Substitutions in a nanobody modelled against a Carboxylicivirga structural protein

The starting design was a 117-residue nanobody, modelled against a structural protein from Carboxylicivirga, or possibly one domain of it. All the structures and binding effects described here were computed, and none was measured at the bench. Numbering runs sequentially along each chain and follows no antibody convention.

Target: MSAPWGIRNNNPGNLIYTNIKWNGKLPKEQNKDWRFEIFIAPEYGARAMIKVLKHDIEKGKNAVPALIEEYANKFENNTAAYINTIYQDLKVNTTAKLLPTTNTLRLLVLSITRVENGGNYSSSELFDKAYSMI

Starting nanobody: EVQLVESGGGLVQTGGSLRLSCTASGSISKFFRMGWYRQVPGTQYELVAGITSDGSIYYEDSVKGRFTISRDNAKNTLYLQMNSLKPEDTGMYYCAGPLEGRTRMSWGQGTQVTVSS

Here is the predicted structure of the unmutated complex.
């Protein structure tokens, strides 16, 4: 029994493969996935995830539907169910405007990891390690 | 924002050929990579073939030797030459890729390929 692809890639947020020079990502020659980034350790994948979420919130995608519609991969997601899960996990109502606080980012990382990978594969400890690297 | 438009799909018999085209509203050289994805209704999207800006190419095992991805930067067009088509190649084909510096894919609307037995 093997872990989900996102966890095996050390990429709990399932960030797509791009030319962005993320710390700790495998060089092109070693990334045989072609669809998603692969990181050398999970804290690097979580770090990249935090930076994406923080950037999106700062650019005005600060309501849960807008953030998740920006984040979610078109070909993998029931976006309405995703949004509802995020509301439940963050314990915010439908009118909330998110700020990129440490606690909000922590809850987003945990909730998005669970949706993307089908389990609680990120932890507050992993988040804290990743956040310290920013 | 860059728009992508696919064309070239259609109905073809087993063993036949089709050439898909994907034209970008801006320069395709601004994409880090582009790929062709296909979906059979009720299934997840499958990356069929991809090409990076530096020319590296990917093929899914089931299409190797039958499909050829290429691009023409002057025409802002990505191609998929599909030979020796099989009924299992039937699906909606999309071109997609991330622009350089972006974390999101740009997607086309798709073109239908149907391979009859």
């Amino acid at each position: 029994m093997s872990a989900p692809w996102g966890i095996r890639n050390n990429n709990p947020g399932n960030l797509i493969y791009t030319n962005i020079k993320w710390n700790g990502k495998l060089p092109k020659e070693q990334n045989k996935d072609w669809r998603f980034e692969i990181f050398i350790a999970p804290e690097y994948g979580a770090r990249a995830m935090i930076k994406v979420l923080k950037h999106d919130i700062e650019k005005g995608k600060n309501a849960v539907p807008a953030l998740i519609e920006e984040y979610a991969n078109k070909f993998e997601n029931n976006t309405a169910a995703y949004i509802n899960t995020i509301y439940q996990d963050l314990k915010v109502n439908t009118t909330a405007k998110l700020l990129p606080t440490t606690n909000t980012l922590r809850l987003l990382v945990l909730s998005i990891t669970r949706v993307e990978n089908g389990g609680n594969y990120s932890s507050s400890e992993l988040f804290d390690k990743a956040y310290s690297m920013i | 924002e860059v728009q992508l438009v696919e064309s070239g799909g259609g109905l073809v018999q087993t063993g036949g050929s089709l050439r898909l085209s994907c034209t970008a509203s801006g320069s395709i050289s601004k994409f880090f990579r582009m790929g062709w994805y296909r979906q059979v209704p009720g299934t997840q999207y499958e990356l069929v073939a991809g090409i990076t800006s530096d020319g590296s190419i990917y093929y899914e095992d089931s299409v190797k030797g039958r499909f050829t991805i290429s691009r023409d930067n002057a025409k802002n067009t990505l191609y998929l030459q599909m030979n020796s088509l099989k009924p299992e190649d039937t699906g909606m084909y999309y071109c997609a890729g991330p622009l350089e510096g972006r974390t999101r894919m740009s997607w086309g609307q798709g073109t239908q390929v149907t391979v009859s037995s």

The nanobody sat mostly on target loops. In CDR1, F32 lay against target Y17, T18 and N19, while R33 leaned on Y17 and hydrogen-bonded to the backbone of Y17 and R35. In CDR2, T52 and Y58 met target W34, and D54 and S56 engaged target K28. CDR3 ran across target I16 to I20 and reached E70 and Y71, and framework residues Y45 and W107 rested on target F75. Each mutant was made from the best design up to that point, called the incumbent, and compared with it.

1. F32Y+D54E+P98Y ranked far lower than the starting design. No reliable complex emerged, so the new contacts were unknown. All three substitutions enlarged an interface residue: F32 on target Y17 to N19, D54 in its salt bridge with target K28, and P98 against target I16 and T18. Crowding was plausible, but could not be traced to any one position.

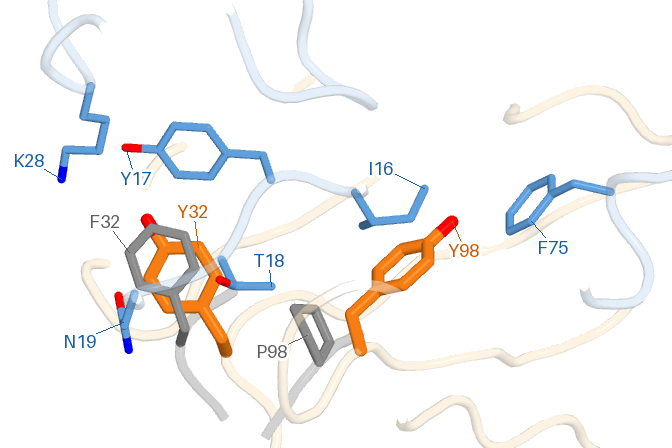
F32Y and P98Y near target I16 to N19, with old side chains in gray, new ones in orange and target residues in blue. The close-ups each come from a single predicted structure, whose polar contacts are dashed; the discussion ignores those that don't recur across predictions.

2. R33N+D54E was expected to be a much weaker binder, and its position on the target was uncertain. Asparagine probably lacked the reach with which arginine had bonded to the backbone of target Y17 and R35. Glutamate kept the charge that suited target K28 but carried it on a longer arm. Either substitution could have been responsible.

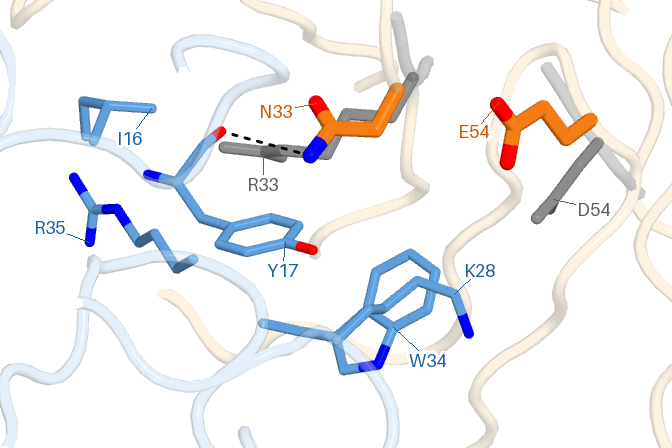
R33N and D54E with target Y17, K28, W34 and R35.

3. I51V+T52L+Y58K ranked higher and became the incumbent. Residue 51 only grazed target W34 before and after. L52 kept threonine's contact with W34 and also reached target K28, offering a larger nonpolar surface to the indole ring and the lysine's aliphatic stem. K58 lay against W34 as tyrosine had, and added a hydrogen bond to the backbone of target K32. These gains apparently outweighed the loss of contact between binder P98 and target T18, although their separate contributions were unknown.

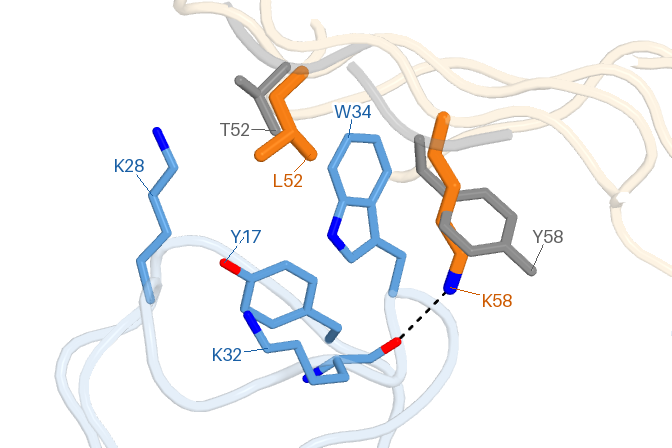
T52L and Y58K with target Y17, K28, K32 and W34.

4. With D54Y+K58Q+M105I, predicted binding was sharply reduced, and the mutant could not be placed with any certainty. Tyrosine removed the negative charge facing target K28. Glutamine shortened the side chain that had reached the backbone of target K32, and isoleucine put a branched residue where flexible methionine had met target I16. Losing the salt bridge was a reasonable suspect, though only one of several.

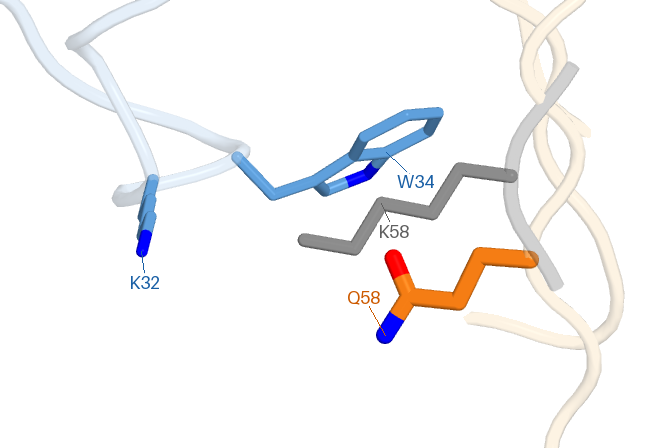
K58Q beside target K32 and W34.

5. R33D+G50S+S56K was predicted to be severely damaging, and gave no trustworthy binding mode. In the incumbent, R33 donated hydrogen bonds to the backbone of target Y17, W34 and R35, a job for which a short carboxylate is poorly equipped. S56K replaced a small neighbor of target W34 with a long cation that might have been repelled by target K28. G50S added a small side chain where glycine had scarcely reached W34, and its own effect could not be judged.

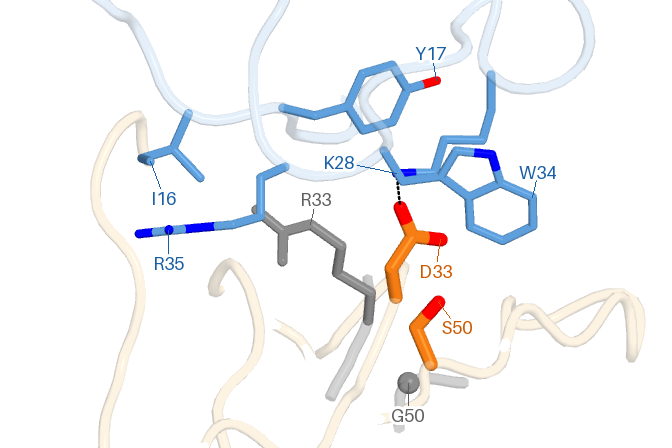
R33D and G50S with target Y17, W34 and R35.

6. R33T+M105L ranked far below the incumbent. L105 still rested on target I16, as methionine had. T33, however, made no consistent contact with the target, giving up both the backbone hydrogen bonds and the contact with the Y17 ring. That contrast pointed to the missing arginine as the likelier cause, although neither substitution was made alone.

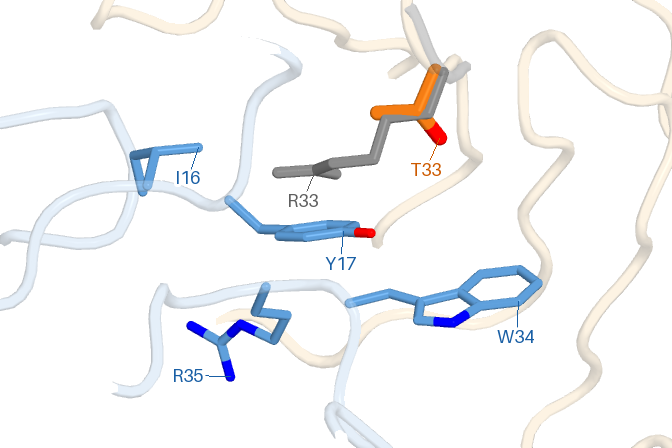
R33T with target I16, Y17, W34 and R35.

7. Predicted binding was improved by G50T+V51I, and both substitutions were carried forward. Threonine made real contact with target W34, which glycine had only skirted. Residue 51 returned to its original isoleucine and had no persistent contact with the target. The simplest reading was that a compact side chain at 50 filled spare room beside the indole, though isoleucine might have helped indirectly by supporting CDR2.

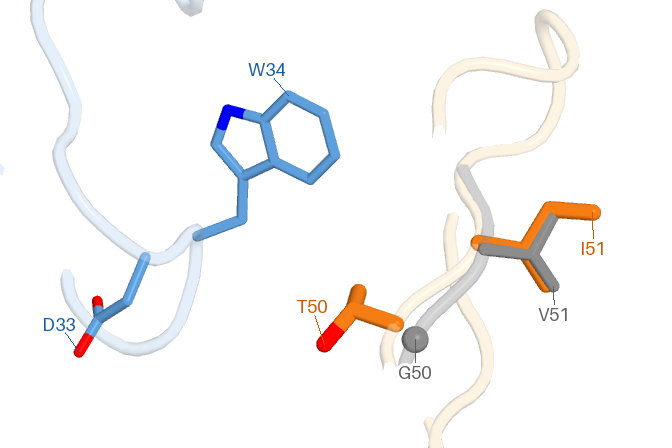
G50T and V51I near target D33 and W34.

8. F32Y+T103S was expected to bind much more weakly. Y32 covered target Y17, T18 and N19 just as phenylalanine had. Binder T103 had brushed target I16, T18, I20, W22 and V52, and serine, lacking the methyl group, no longer reached I20 or W22. This largely nonpolar patch may have been less well filled, but such modest contact changes did not readily explain so large a drop.

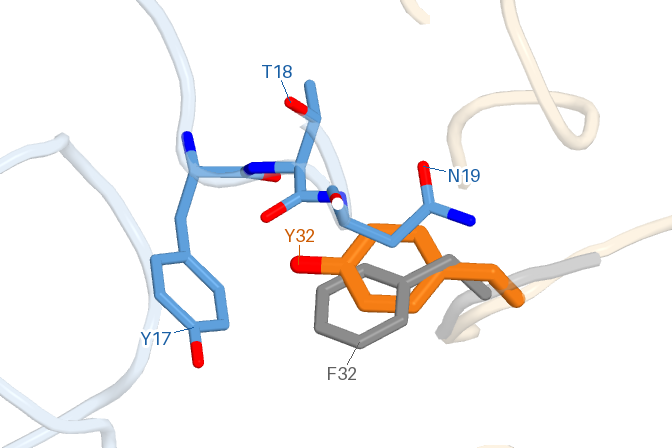
F32Y beside target Y17, T18 and N19.

9. F32I+G101Y also ranked far lower, with no dependable docking arrangement. Isoleucine replaced the flat ring lying across target Y17 to N19 with a shorter, branched group. Binder G101 had hydrogen-bonded to target N19 through its own backbone. Glycine permits close approaches and backbone angles that are difficult for other residues, so a tyrosine there could have distorted CDR3.

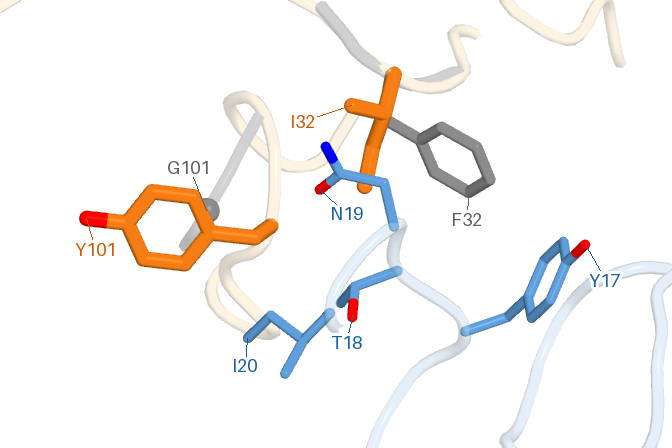
F32I and G101Y, laid onto the earlier design's pose, with target Y17 to I20.

10. F32Y alone was predicted to be damaging. Tyrosine nevertheless retained the contacts with target Y17, T18 and N19 and added a hydrogen bond to Y17. Binder R33 also gained contact with target W34, and binder P98 with target T18. The contacts therefore did not explain the result, though the new bond may have failed to repay the cost of taking the hydroxyl out of water. The drop was smaller than for F32Y+T103S, suggesting that T103S had carried a penalty of its own.

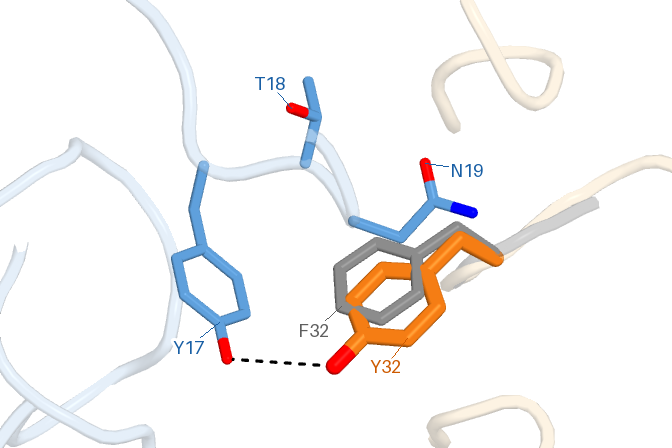
The single substitution F32Y with target Y17, T18 and N19.

11. F32L ranked much lower, and the nanobody shifted on the target. Leucine touched target T18 and I20 but left Y17 and N19. Binder R33 lost its contact with target Y17 and its bond to the R35 backbone, while binder P98 came away from target I16. CDR2 now met target N19 through L52, S53 and D54, without making up the deficit. Hydrophobicity alone thus seemed insufficient at 32, where the phenyl ring probably helped set the orientation of the whole interface.

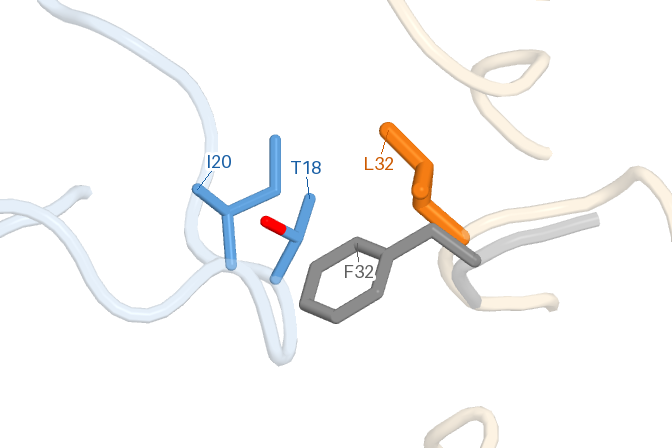
F32L with target T18 and I20, the old binder laid onto the new pose.

12. T50G+E100D reduced predicted binding. Glycine once more made only glancing contact with target W34. D100 hydrogen-bonded to target N19, against which glutamate had simply rested, and binder R104 gained a salt bridge with target D56. That the mutant fell despite these polar additions supported a role for T50 in covering W34, although a cost from E100D could not be excluded.

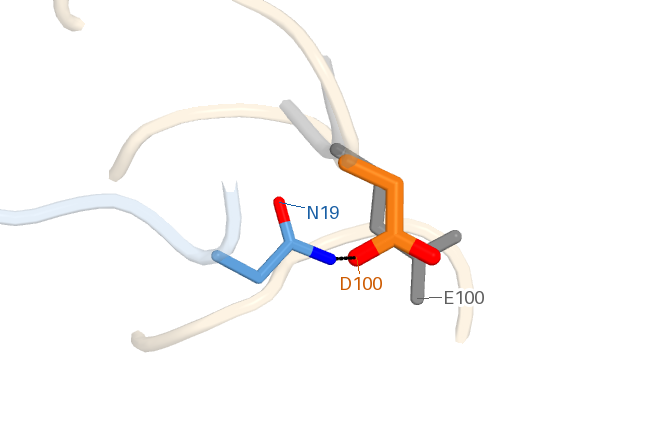
E100D beside target N19.

13. L52D+E100D+M105R was expected to be a far weaker binder. D52 traded leucine's contact with target W34 for a salt bridge with target K28, and D100 again bonded to target N19. R105 stayed on target I16 and paired with target E76, but also came close to the like charge of target R35. Elsewhere, binder R102 gained a salt bridge with target E70, while binder R33 lost its bonds to the Y17 and R35 backbone and binder S56 left W34. The new ion pairs appeared to be poor compensation for uncovering the tryptophan and loosening R33.

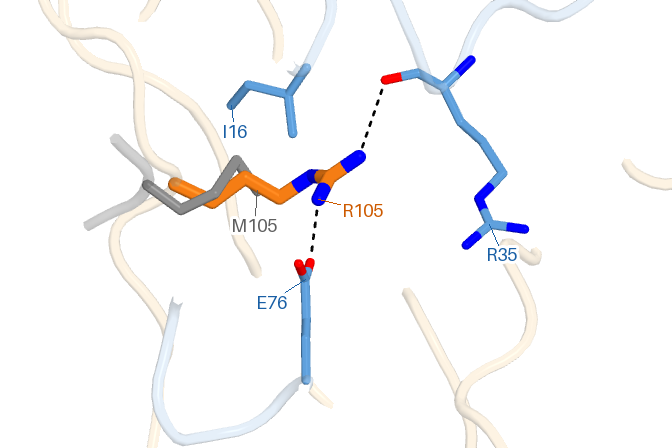
M105R with target I16, R35 and E76.

14. P98N was predicted to be advantageous and became the new incumbent. Asparagine preserved proline's contact with target I16 and added a hydrogen bond to the backbone of target Y17. Proline has no hydrogen-bond donor, whereas asparagine brings a polar amide at little cost in size. Because it was made alone, this substitution could be credited with the gain, most plausibly through the new bond to a loop already held by binder F32 and R33.

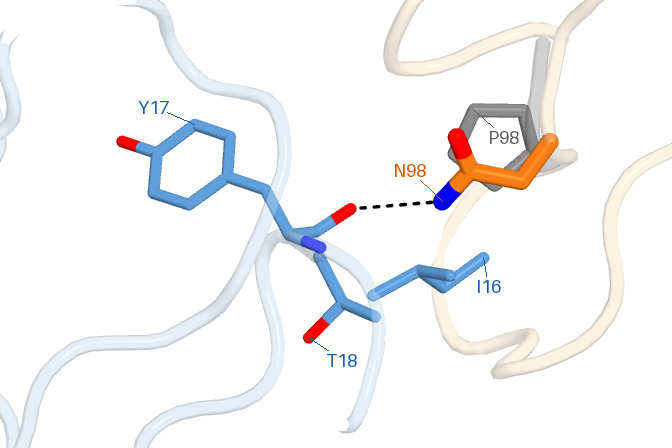
P98N with target I16, Y17 and T18.

15. D54S+K58Q+M105R ranked far lower and yielded no credible complex. Serine could not keep the salt bridge to target K28. Glutamine replaced a lysine that by now lay along target K32, D33 and W34 while bonding to the K32 backbone. Arginine again brought positive charge to the position beside target I16, not far from target R35. Each was a possible liability, and their effects could not be separated.

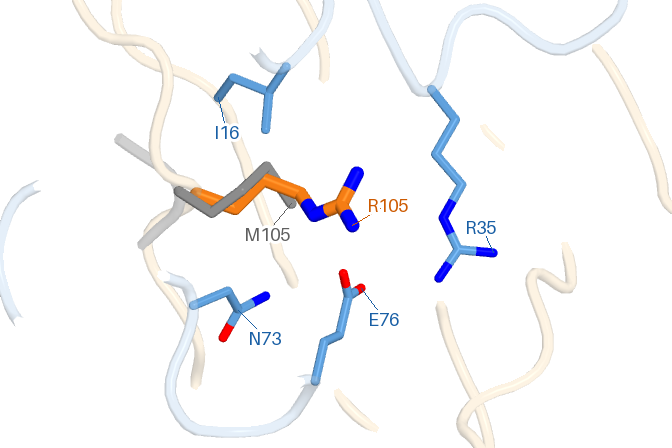
M105R, laid onto the earlier design's pose, with target I16, R35, N73 and E76.

16. Predicted binding fell steeply with F32Q+R33K. Q32 hydrogen-bonded to target N19, including its backbone, and still touched T18. K33 kept the bonds to the backbone of target Y17 and W34, but neither new side chain lay against Y17 any longer. Binder T50 gained a bond to the backbone of target D33, while binder L52 left target K28 and binder N98 and G101 lost their bonds to target Y17 and N19. Keeping the charge at 33 was not enough in this pairing, perhaps because the flat phenyl and guanidinium groups had both fitted against the tyrosine.

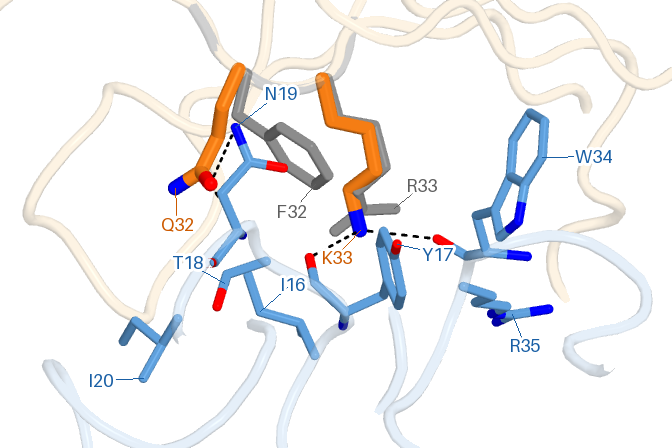
F32Q and R33K with target I16 to I20, W34 and R35.

17. S56V+E100T+T103P was predicted to be highly damaging, and its placement was too uncertain to interpret. Valine removed the hydroxyl with which S56, next to target W34, had bonded to target K28. Threonine shortened the residue lying on target N19. Proline constrained the CDR3 backbone where T103 had lightly touched the patch around target I20 and W22. Any of these could have contributed, and the incumbent stood.

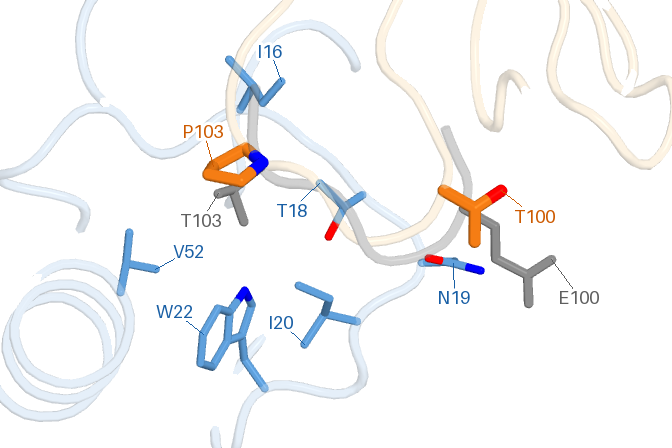
E100T and T103P with target I16, T18, N19, I20, W22 and V52.

The best design overall was the incumbent from mutant 14, which differed from the start by G50T+T52L+Y58K+P98N. It ranked far higher than the starting nanobody, and its interface was predicted with confidence.

Final nanobody: EVQLVESGGGLVQTGGSLRLSCTASGSISKFFRMGWYRQVPGTQYELVATILSDGSIKYEDSVKGRFTISRDNAKNTLYLQMNSLKPEDTGMYYCAGNLEGRTRMSWGQGTQVTVSS

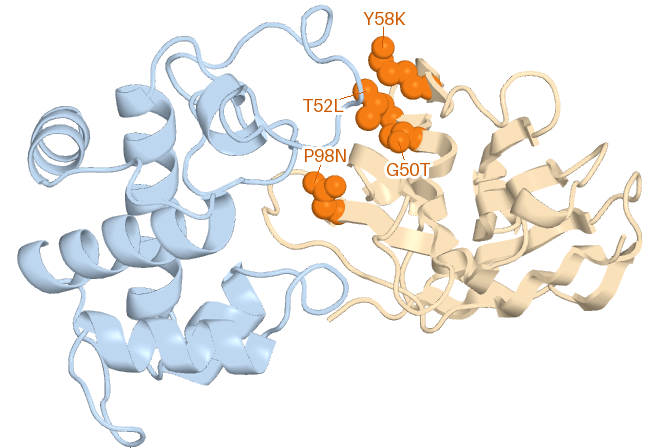
The final complex, with the target in pale blue, the binder in pale orange and side chains that differ from the start as orange spheres.

Taken together, the predictions favored a binder that held the target's I16 to N19 loop and surrounded its W34. On that loop they preferred phenylalanine at binder position 32, over tyrosine or leucine, and arginine at 33 to lie against Y17 and reach the target backbone. A small amide at 98 added a further backbone bond. Around W34, the favored combination was compact threonine at 50, nonpolar leucine at 52 and a long lysine at 58 that extended to the target K32 backbone.

The best design also kept an acid at 54 and a small hydroxyl at 56 for target K28, E100 and G101 at target N19, threonine at 103, and methionine at 105 on target I16. These were changed only in combinations, so the case for each was less direct. Binder R104, at target E69 and E70, and framework Y45 and W107, at target F75, completed the interface but were never varied.

The predictions argued against shortening binder R33, altering the F32 ring, stripping nonpolar cover from target W34 or bringing positive charge near target R35. Extra hydrogen bonds and salt bridges did not in themselves improve predicted binding, and the polar additions that fared well left the core contacts in place.